# Mutating a nanobody against a DUF7336 protein

The target is a bacterial protein containing a DUF7336 domain, and the chain used here may be just one domain of it.

Target sequence: MSKVYLLEHYYDYGEESEHQEVRELGVYSTRELAEEARDRYATLPGFRDFPLDCFYISLYTLDEDAGWEEGFHIFWR

The site is built mostly from beta strands, where hydrophobic and aromatic side chains mix with glutamates, and extends onto a helix and the C-terminal loop region. The binder is a nanobody, a single antibody domain with three variable loops (CDR1, CDR2 and CDR3) on a framework.

Starting nanobody: QVQLVESGGGLVQPGGSLRLSCAASGFTVSSRTMTWVRQAPGKGPEWIAVILLSGLTLRTDSTKGRFTISRDNAKNTLYLQMTSLKPEDTALYYCAKKQYYPYGYAELYRGPGTQVTVSS

This is the structural model for those sequences.
Amino acid sequence: MSKVYLLEHYYDYGEESEHQEVRELGVYSTRELAEEARDRYATLPGFRDFPLDCFYISLYTLDEDAGWEEGFHIFWR
Amino acid sequence: QVQLVESGGGLVQPGGSLRLSCAASGFTVSSRTMTWVRQAPGKGPEWIAVILLSGLTLRTDSTKGRFTISRDNAKNTLYLQMTSLKPEDTALYYCAKKQYYPYGYAELYRGPGTQVTVSS
């Protein structure tokens, strides 16, 4: 079963949250690698002043038993 | 505002092909992870293919490489090319944009969908 973990950073701003910024930070073969990358980014200027929950790790499982496990809900039968 | 409108579905015989389109407005398709998801009657949703900001594509193995996601940034449109269609592919097909919420939670914001029916 092939798995990939997508690391992103998202935040919004403006009085009505009308501005939204998404950055694709990396694609990783393990959750641990994505988390290590998240922790490195979290110390950098431009990221360190944001809460850690602005980081999003999404799992993609590349076979027919696959579903979303983190941050998404996909129900597979 | 954000809007996704799928089209291109229909009735097709087994072995046939279809290209689904998703016209997006209110955002740029290249600025977000975009996904095709399907849902058959009485079943849960199933992601099929994803295109990342970089243009890298991922697809579920359940379609055995028969479905290809792509985008046309000039038209702000997402596509799903389907080939070798089978009755098991009968479903409502949605394009979806990732929607982010506090505490690292995200979900798919989807359009109304386009019906694909594969029947002899």

All structures and binding outcomes here are computed, and none has been checked by experiment. Residues are numbered sequentially along each chain, not by an antibody scheme. Each design is made from the best one so far, the incumbent, and compared with it.

## p.Tyr100Ala in CDR3

What's the likely effect of p.Tyr100Ala? A predicted loss in binding, so the starting design remains the incumbent.

The nanobody's Tyr100 hydrogen-bonds to target Glu8 and rests against target Glu8, Tyr10, Val22 and Tyr56. With alanine, no reliable bound arrangement emerges. A methyl group presumably cannot replace a ring that covers so much surface while delivering a hydroxyl to a carboxylate.

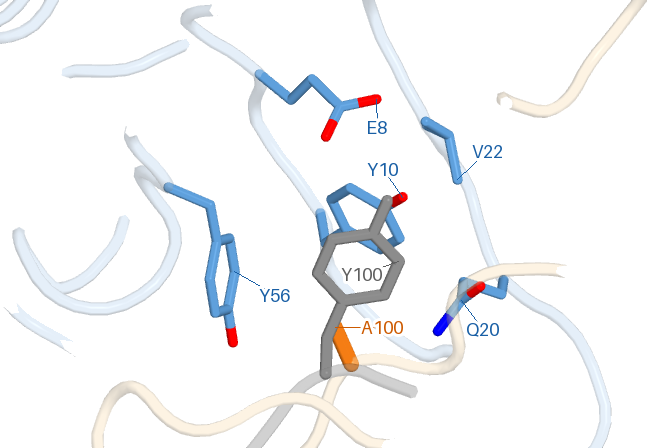
p.Tyr100Ala, with the old side chain in gray, the new one in orange, and target Glu8, Tyr10, Gln20, Val22 and Tyr56 in blue. Throughout, dashed lines are the polar contacts of just the one model drawn; only those that persist from model to model count as bonds in the text.

## p.Ser54Asp in CDR2

In terms of binding, is p.Ser54Asp an improvement or a regression? It is predicted to be a regression, and serine stays.

Ser54 of the nanobody holds target Glu24 through both backbone and side-chain hydrogen bonds. The aspartate design cannot be placed on the target with confidence. The likely trouble is that a hydrogen-bond donor has become a negative charge right beside another one.

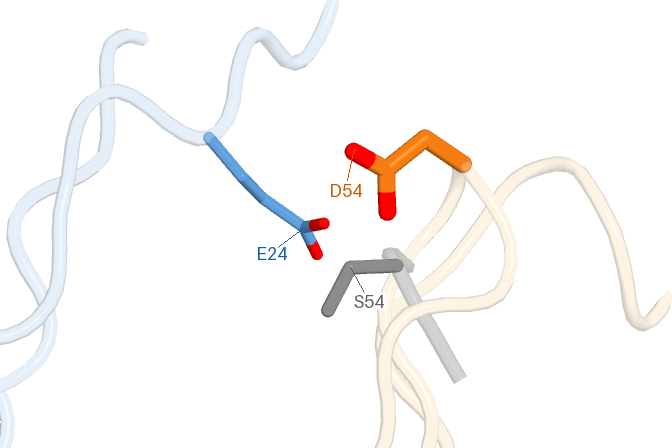
p.Ser54Asp beside target Glu24.

## p.Leu52Val in CDR2

Is p.Leu52Val a gain-of-affinity mutation? No, predicted affinity is about unchanged, and the incumbent stands.

Valine touches target Leu6 and Glu24 just as leucine does, so a shorter hydrophobic side chain appears able to do the same job. Elsewhere, the nanobody's Glu107 picks up a contact with target His73, to no evident benefit.

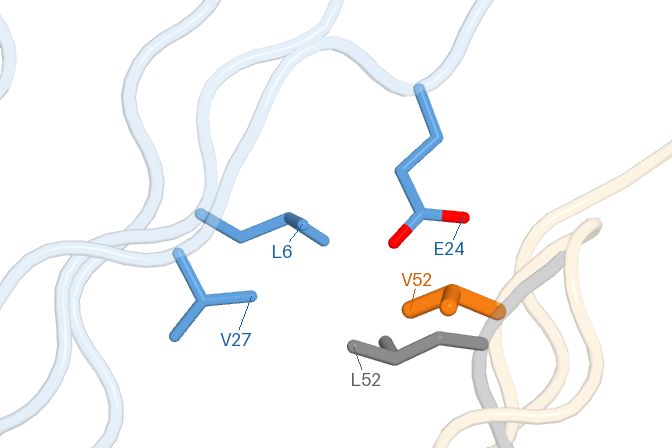
p.Leu52Val with target Leu6, Glu24 and Val27.

## p.Glu107Met in CDR3

True or false: the p.Glu107Met design binds less tightly than the incumbent. False; modelled binding is roughly equal, and the mutation is not kept.

The nanobody's Glu107 only grazes target Phe72, whereas methionine lies against target His73 and Phe75. Nanobody Pro45 also meets target Trp76, and nanobody Ala106 forms a backbone-to-backbone hydrogen bond with target His73. Methionine generally suits aromatic neighbours, and the contacts do not explain why these additions bring no gain.

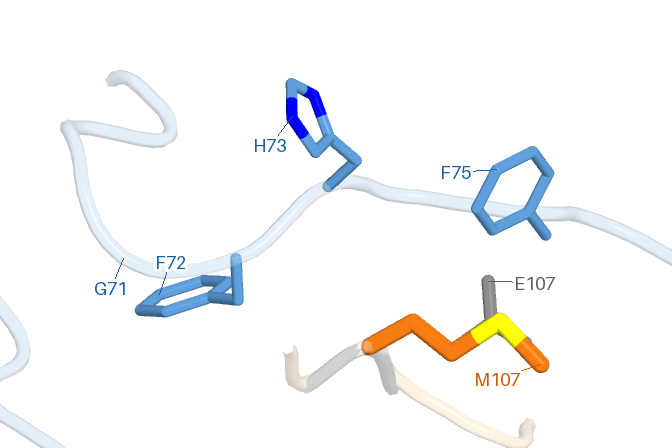
p.Glu107Met with target Gly71, Phe72, His73 and Phe75.

## p.Tyr101Phe in CDR3

What is p.Tyr101Phe likely to do? No real change in binding is predicted, so tyrosine is retained.

Both residues hydrogen-bond to target Tyr56 through their backbone, which may be why the hydroxyl is dispensable. Elsewhere, nanobody Pro45 gains a contact with target Trp76, while nanobody Asp61 comes close to the like charge of target Asp63.

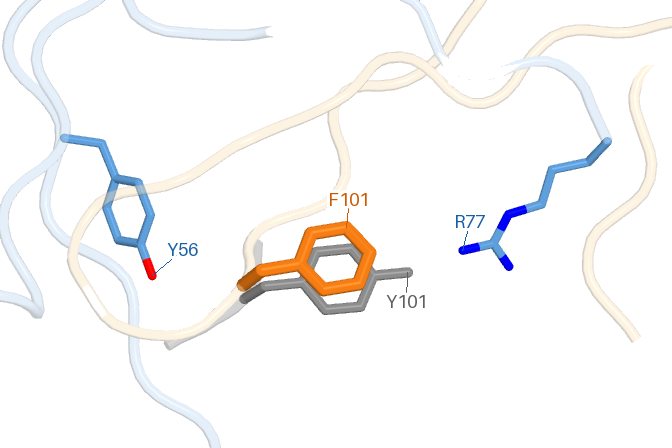
p.Tyr101Phe with target Tyr56 and Arg77.

## p.Leu53Ile in CDR2

Does p.Leu53Ile improve on the incumbent or fall behind it? It improves predicted binding and becomes the new incumbent.

Leucine leans on target Val22 and Glu24. Isoleucine keeps the Val22 contact and makes a backbone hydrogen bond to Glu24, while nanobody Pro45 reaches target Trp76. Isoleucine branches closer to the backbone, which may set the loop up for that bond without giving up hydrophobic contact.

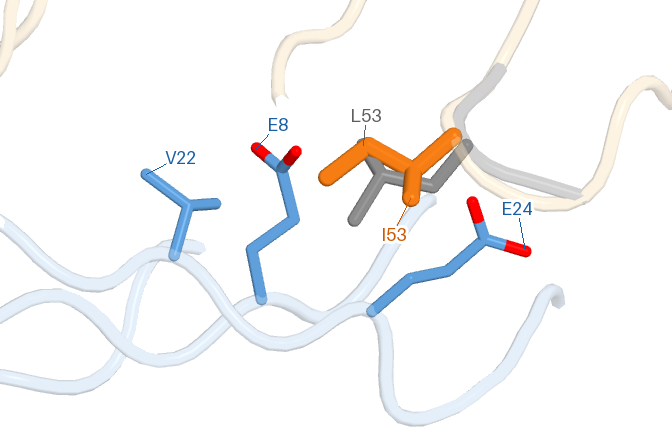
p.Leu53Ile with target Glu8, Val22 and Glu24.

## p.Thr33Tyr in CDR1

Does p.Thr33Tyr raise affinity? No, it sharply reduces predicted affinity and is discarded.

The nanobody's Thr33 hydrogen-bonds to target Glu8, and the tyrosine design yields no trustworthy complex. Tyrosine also has a hydroxyl, but carries it at the far end of a large ring. It probably overshoots the glutamate and crowds the interface.

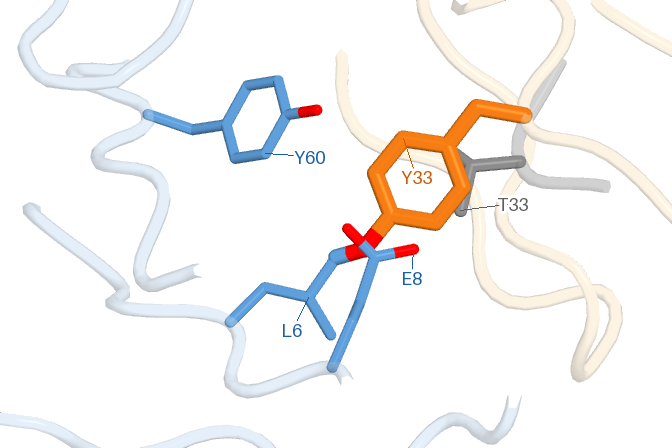
p.Thr33Tyr with target Leu6, Glu8 and Tyr60.

## p.Ile53Ser in CDR2

True or false: p.Ile53Ser loosens the nanobody's hold on the target. True, it is predicted to bind far less tightly, so isoleucine stays.

The nanobody's Ile53 covers target Val22 and bonds through its backbone to target Glu24. With serine, the binding geometry becomes uncertain. Serine could in principle make the same backbone bond, so the missing hydrophobic bulk is the likelier cause.

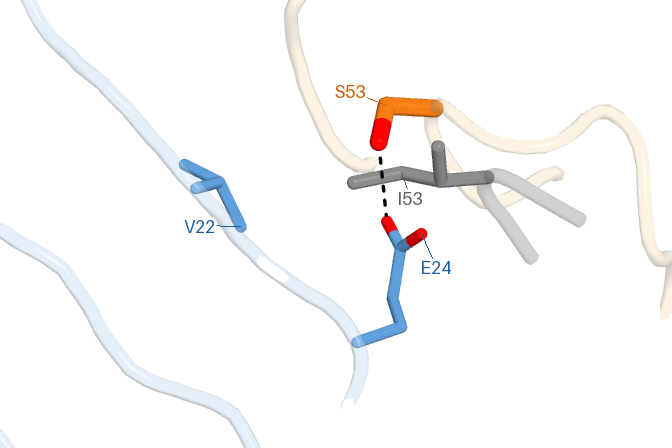
p.Ile53Ser beside target Val22 and Glu24.

## p.Leu52Met in CDR2

What should we expect from p.Leu52Met? A loss in computed binding, which leaves the incumbent in place.

Methionine keeps leucine's contacts with target Leu6 and Glu24 and extends to target Val27. Nanobody Trp47 also gains a contact with target Thr61. None of this accounts for the loss, though pinning down methionine's flexible chain may carry a cost.

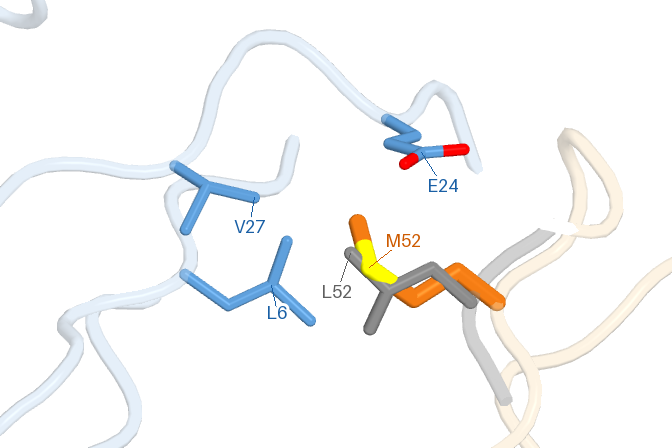
p.Leu52Met with target Leu6, Glu24 and Val27.

## p.Leu52Phe in CDR2

For binding, is p.Leu52Phe a step forward or back? A predicted step forward, and it joins p.Leu53Ile in the incumbent.

Where leucine touches target Leu6 and Glu24, phenylalanine sits against target Leu6, Val27 and Tyr60. A flat, rigid ring plausibly fits this hydrophobic patch better than leucine, valine or methionine. In the nanobody's framework, Val37 gains a contact with target Ile74, and Pro45 trades target Trp76 for Trp68.

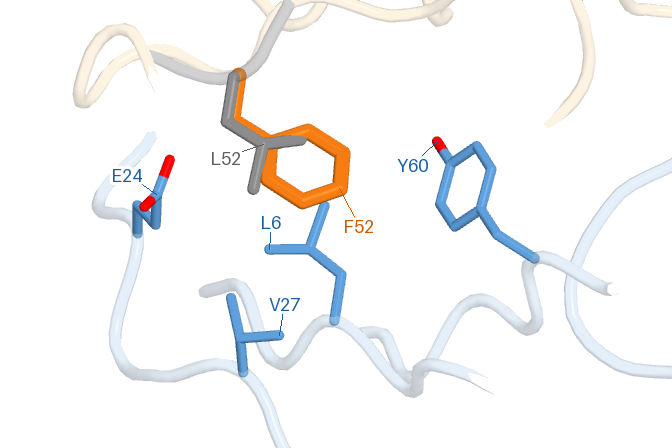
p.Leu52Phe with target Leu6, Glu24, Val27 and Tyr60.

## p.Val50Leu in CDR2

Is p.Val50Leu an affinity-enhancing mutation? No, modelled affinity drops steeply, and valine is kept.

The nanobody's Val50 presses against target Tyr60, while the leucine design finds no convincing fit. Leucine is only one carbon larger, which suggests there is little room to spare. Nanobody Trp47 and Phe52 touch the same tyrosine and may help to hem the position in.

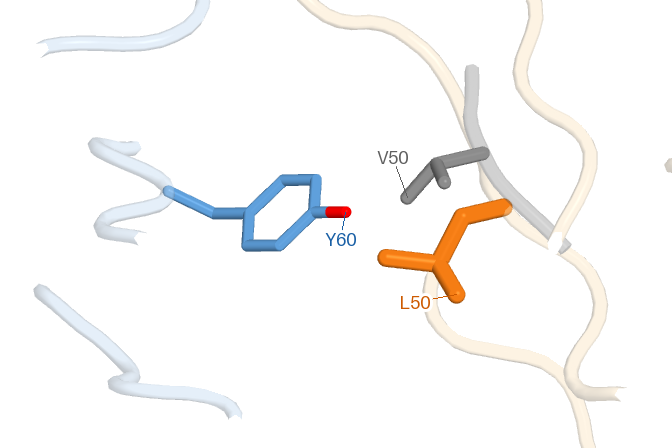
p.Val50Leu beside target Tyr60.

## p.Tyr105Gln in CDR3

True or false: p.Tyr105Gln weakens binding. False; predicted binding is about level, and the incumbent is unchanged.

The nanobody's Tyr105 rests on target His73, but glutamine merely brushes target Tyr56. The contact between nanobody Val37 and target Ile74 also disappears. Neither lost contact seems to contribute much.

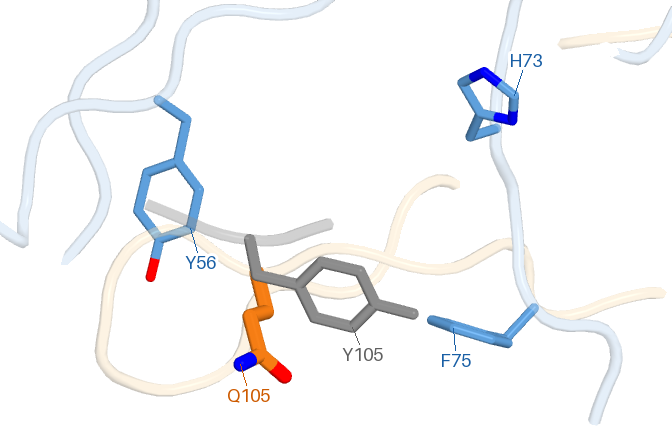
p.Tyr105Gln with target Tyr56, His73 and Phe75.

## p.Arg32Ile in CDR1

What's the likely effect of p.Arg32Ile? Binding is expected to weaken, so arginine remains.

Arg32 of the nanobody hydrogen-bonds to target Gln20 and lies along target Val22. Isoleucine makes no lasting contact with the target. It has no polar tip for the glutamine, and is apparently too short to keep even the hydrophobic contact.

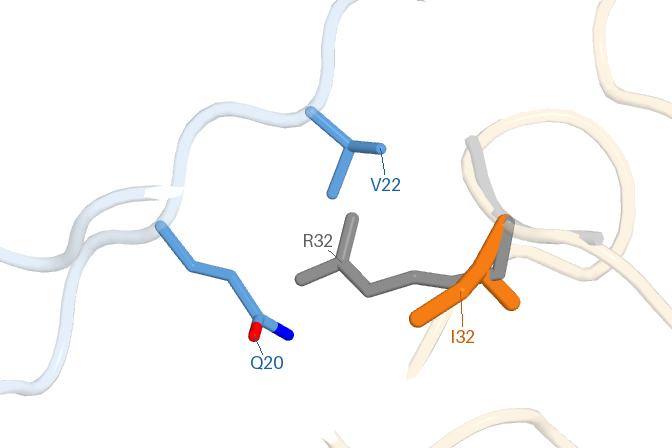
p.Arg32Ile with target Gln20 and Val22.

## p.Tyr105Gly in CDR3

Is p.Tyr105Gly an improvement or a regression? Neither; its predicted binding is on par with the incumbent's, and it is not adopted.

Glycine gives up tyrosine's contact with target His73 and hardly reaches target Tyr56. Nanobody Val37 and Leu108 both lose touch with target Ile74, and nanobody Tyr103 loses its backbone hydrogen bond to target Asp53. Together with the glutamine result, this suggests that the side chain at 105 matters little.

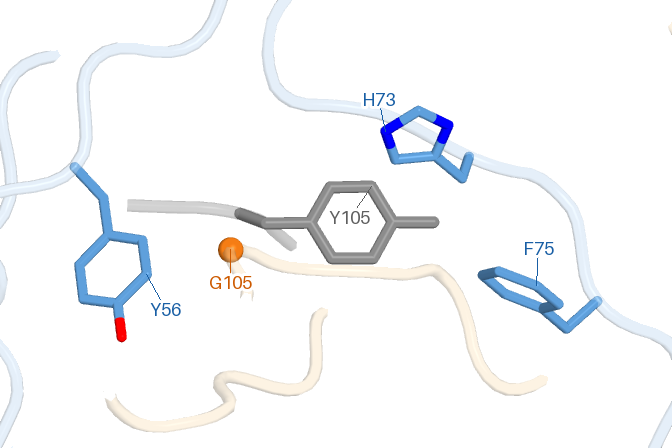
p.Tyr105Gly with target Tyr56, His73 and Phe75.

## p.Phe52Arg in CDR2

Does p.Phe52Arg gain affinity? No, it causes a large fall in predicted affinity, and phenylalanine stays.

The mutation removes the ring that meets target Leu6, Val27 and Tyr60, and leaves no dependable model of the complex. Burying a charge against that patch is probably costly, even with target Glu24 nearby as a possible partner.

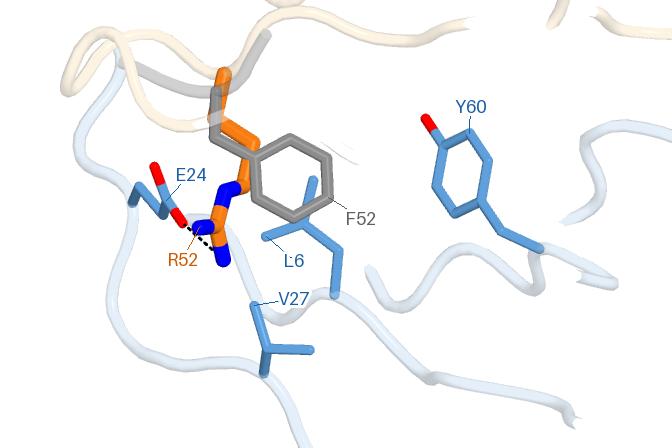
p.Phe52Arg with target Leu6, Glu24, Val27 and Tyr60.

## p.Tyr101Leu in CDR3

True or false: the p.Tyr101Leu design binds less tightly than the incumbent. False; it is predicted to bind more tightly and takes over as the incumbent.

Leucine keeps tyrosine's backbone hydrogen bond to target Tyr56. The other changes are losses: nanobody Val37 leaves target Ile74, nanobody Tyr103 drops its backbone bond to target Asp53, and nanobody Tyr105 leaves target His73. These contacts do not explain the gain. Since phenylalanine makes no real difference here, the loop may simply settle better without an aromatic ring.

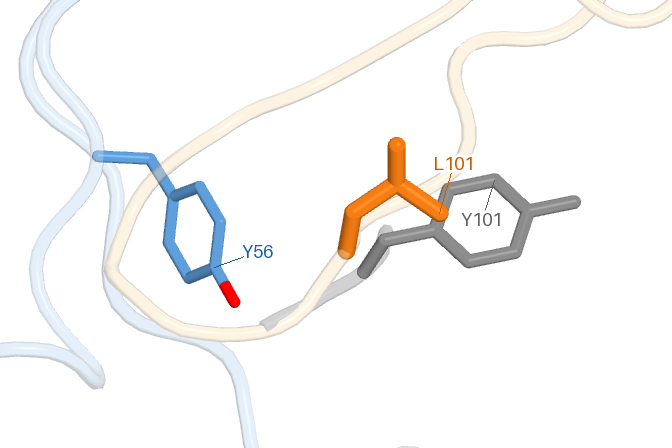
p.Tyr101Leu beside target Tyr56.

## p.Gly104His in CDR3

How is p.Gly104His likely to affect binding? The prediction is a large loss, so glycine is retained.

The nanobody's Gly104 forms a backbone-to-backbone hydrogen bond with target Asp53. Histidine instead touches Asp53 and bonds to it through its side chain. Nanobody Pro45 gains target Trp76, while nanobody Arg110 loses target Ile74. Glycine may permit a close approach or backbone shape that a side-chain bond cannot make up for.

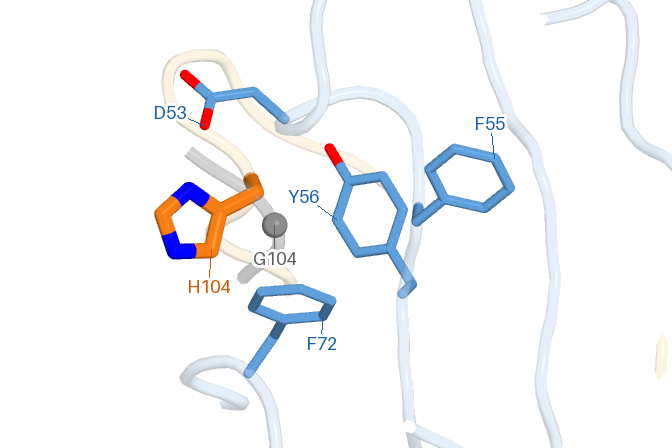
p.Gly104His with target Asp53, Phe55, Tyr56 and Phe72.

## p.Ile53Ala in CDR2

Against the incumbent, is p.Ile53Ala an improvement or a regression? A large regression in modelled binding, and it is set aside.

Alanine keeps the backbone hydrogen bond to target Glu24 and touches that residue, but loses isoleucine's contact with target Val22, and the nanobody shifts on the target. Its Thr33 leaves target Glu8 to hydrogen-bond with target Glu24 and rest on target Tyr60. Its Arg32 loses the bond to target Gln20, and its Pro45 parts from target Ile74. As with serine, the result suggests that hydrophobic bulk at 53 helps hold the nanobody in position.

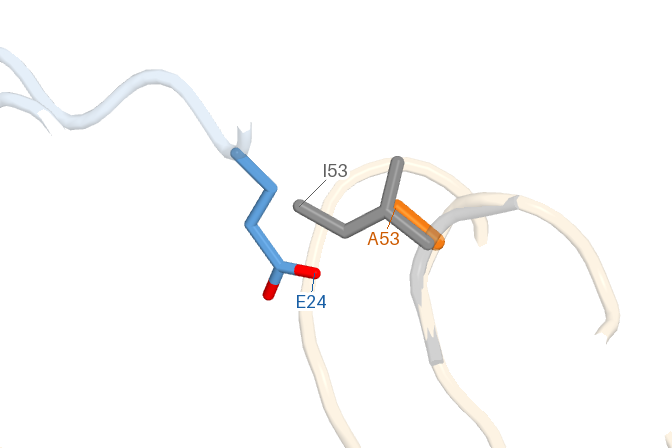
p.Ile53Ala beside target Glu24, with the old nanobody superimposed on the new pose.

## The resulting nanobody

The best design overall is p.Leu52Phe + p.Leu53Ile + p.Tyr101Leu. Its predicted binding is far better than the starting design's, although confidence in the modelled interface is only moderate.

Final sequence: QVQLVESGGGLVQPGGSLRLSCAASGFTVSSRTMTWVRQAPGKGPEWIAVIFISGLTLRTDSTKGRFTISRDNAKNTLYLQMTSLKPEDTALYYCAKKQYLPYGYAELYRGPGTQVTVSS

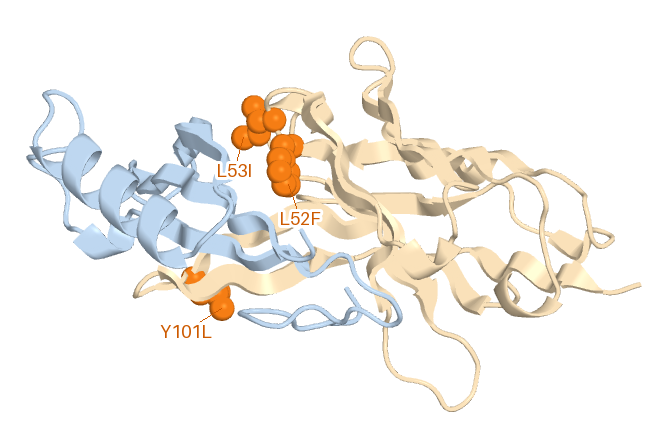
The whole final complex, with the target in pale blue, the nanobody in pale orange and the side chains of p.Leu52Phe + p.Leu53Ile + p.Tyr101Leu as orange spheres.

## What this target wants from a binder

The predictions favor well-fitted hydrophobic side chains in CDR2: phenylalanine at 52 against target Leu6, Val27 and Tyr60, isoleucine at 53 against target Val22, and a compact valine at 50 against target Tyr60.

They also favor keeping the polar partners around that patch. The nanobody's Thr33 and Tyr100 offer hydroxyls to target Glu8, its Ser54 does the same for target Glu24, and its Arg32 reaches target Gln20. In CDR3, where positions 101 and 104 bond through their backbones, leucine is preferred at the first and glycine at the second. Nanobody positions 105 and 107 tolerate the mutations tried but gain nothing from them.

The final model also has a salt bridge from nanobody Lys98 to target Glu8, and framework Trp47 against target Tyr60, Leu62, Ala66 and Trp68. No design mutates either residue, so their importance is untested.

The predictions argue against extra bulk at nanobody positions 33, 50 and 104, small side chains at 53 and 100, isoleucine at 32, an acid at 54, and methionine or arginine at 52. They favor a side chain whose shape and chemistry match its spot over one that merely touches more of the target.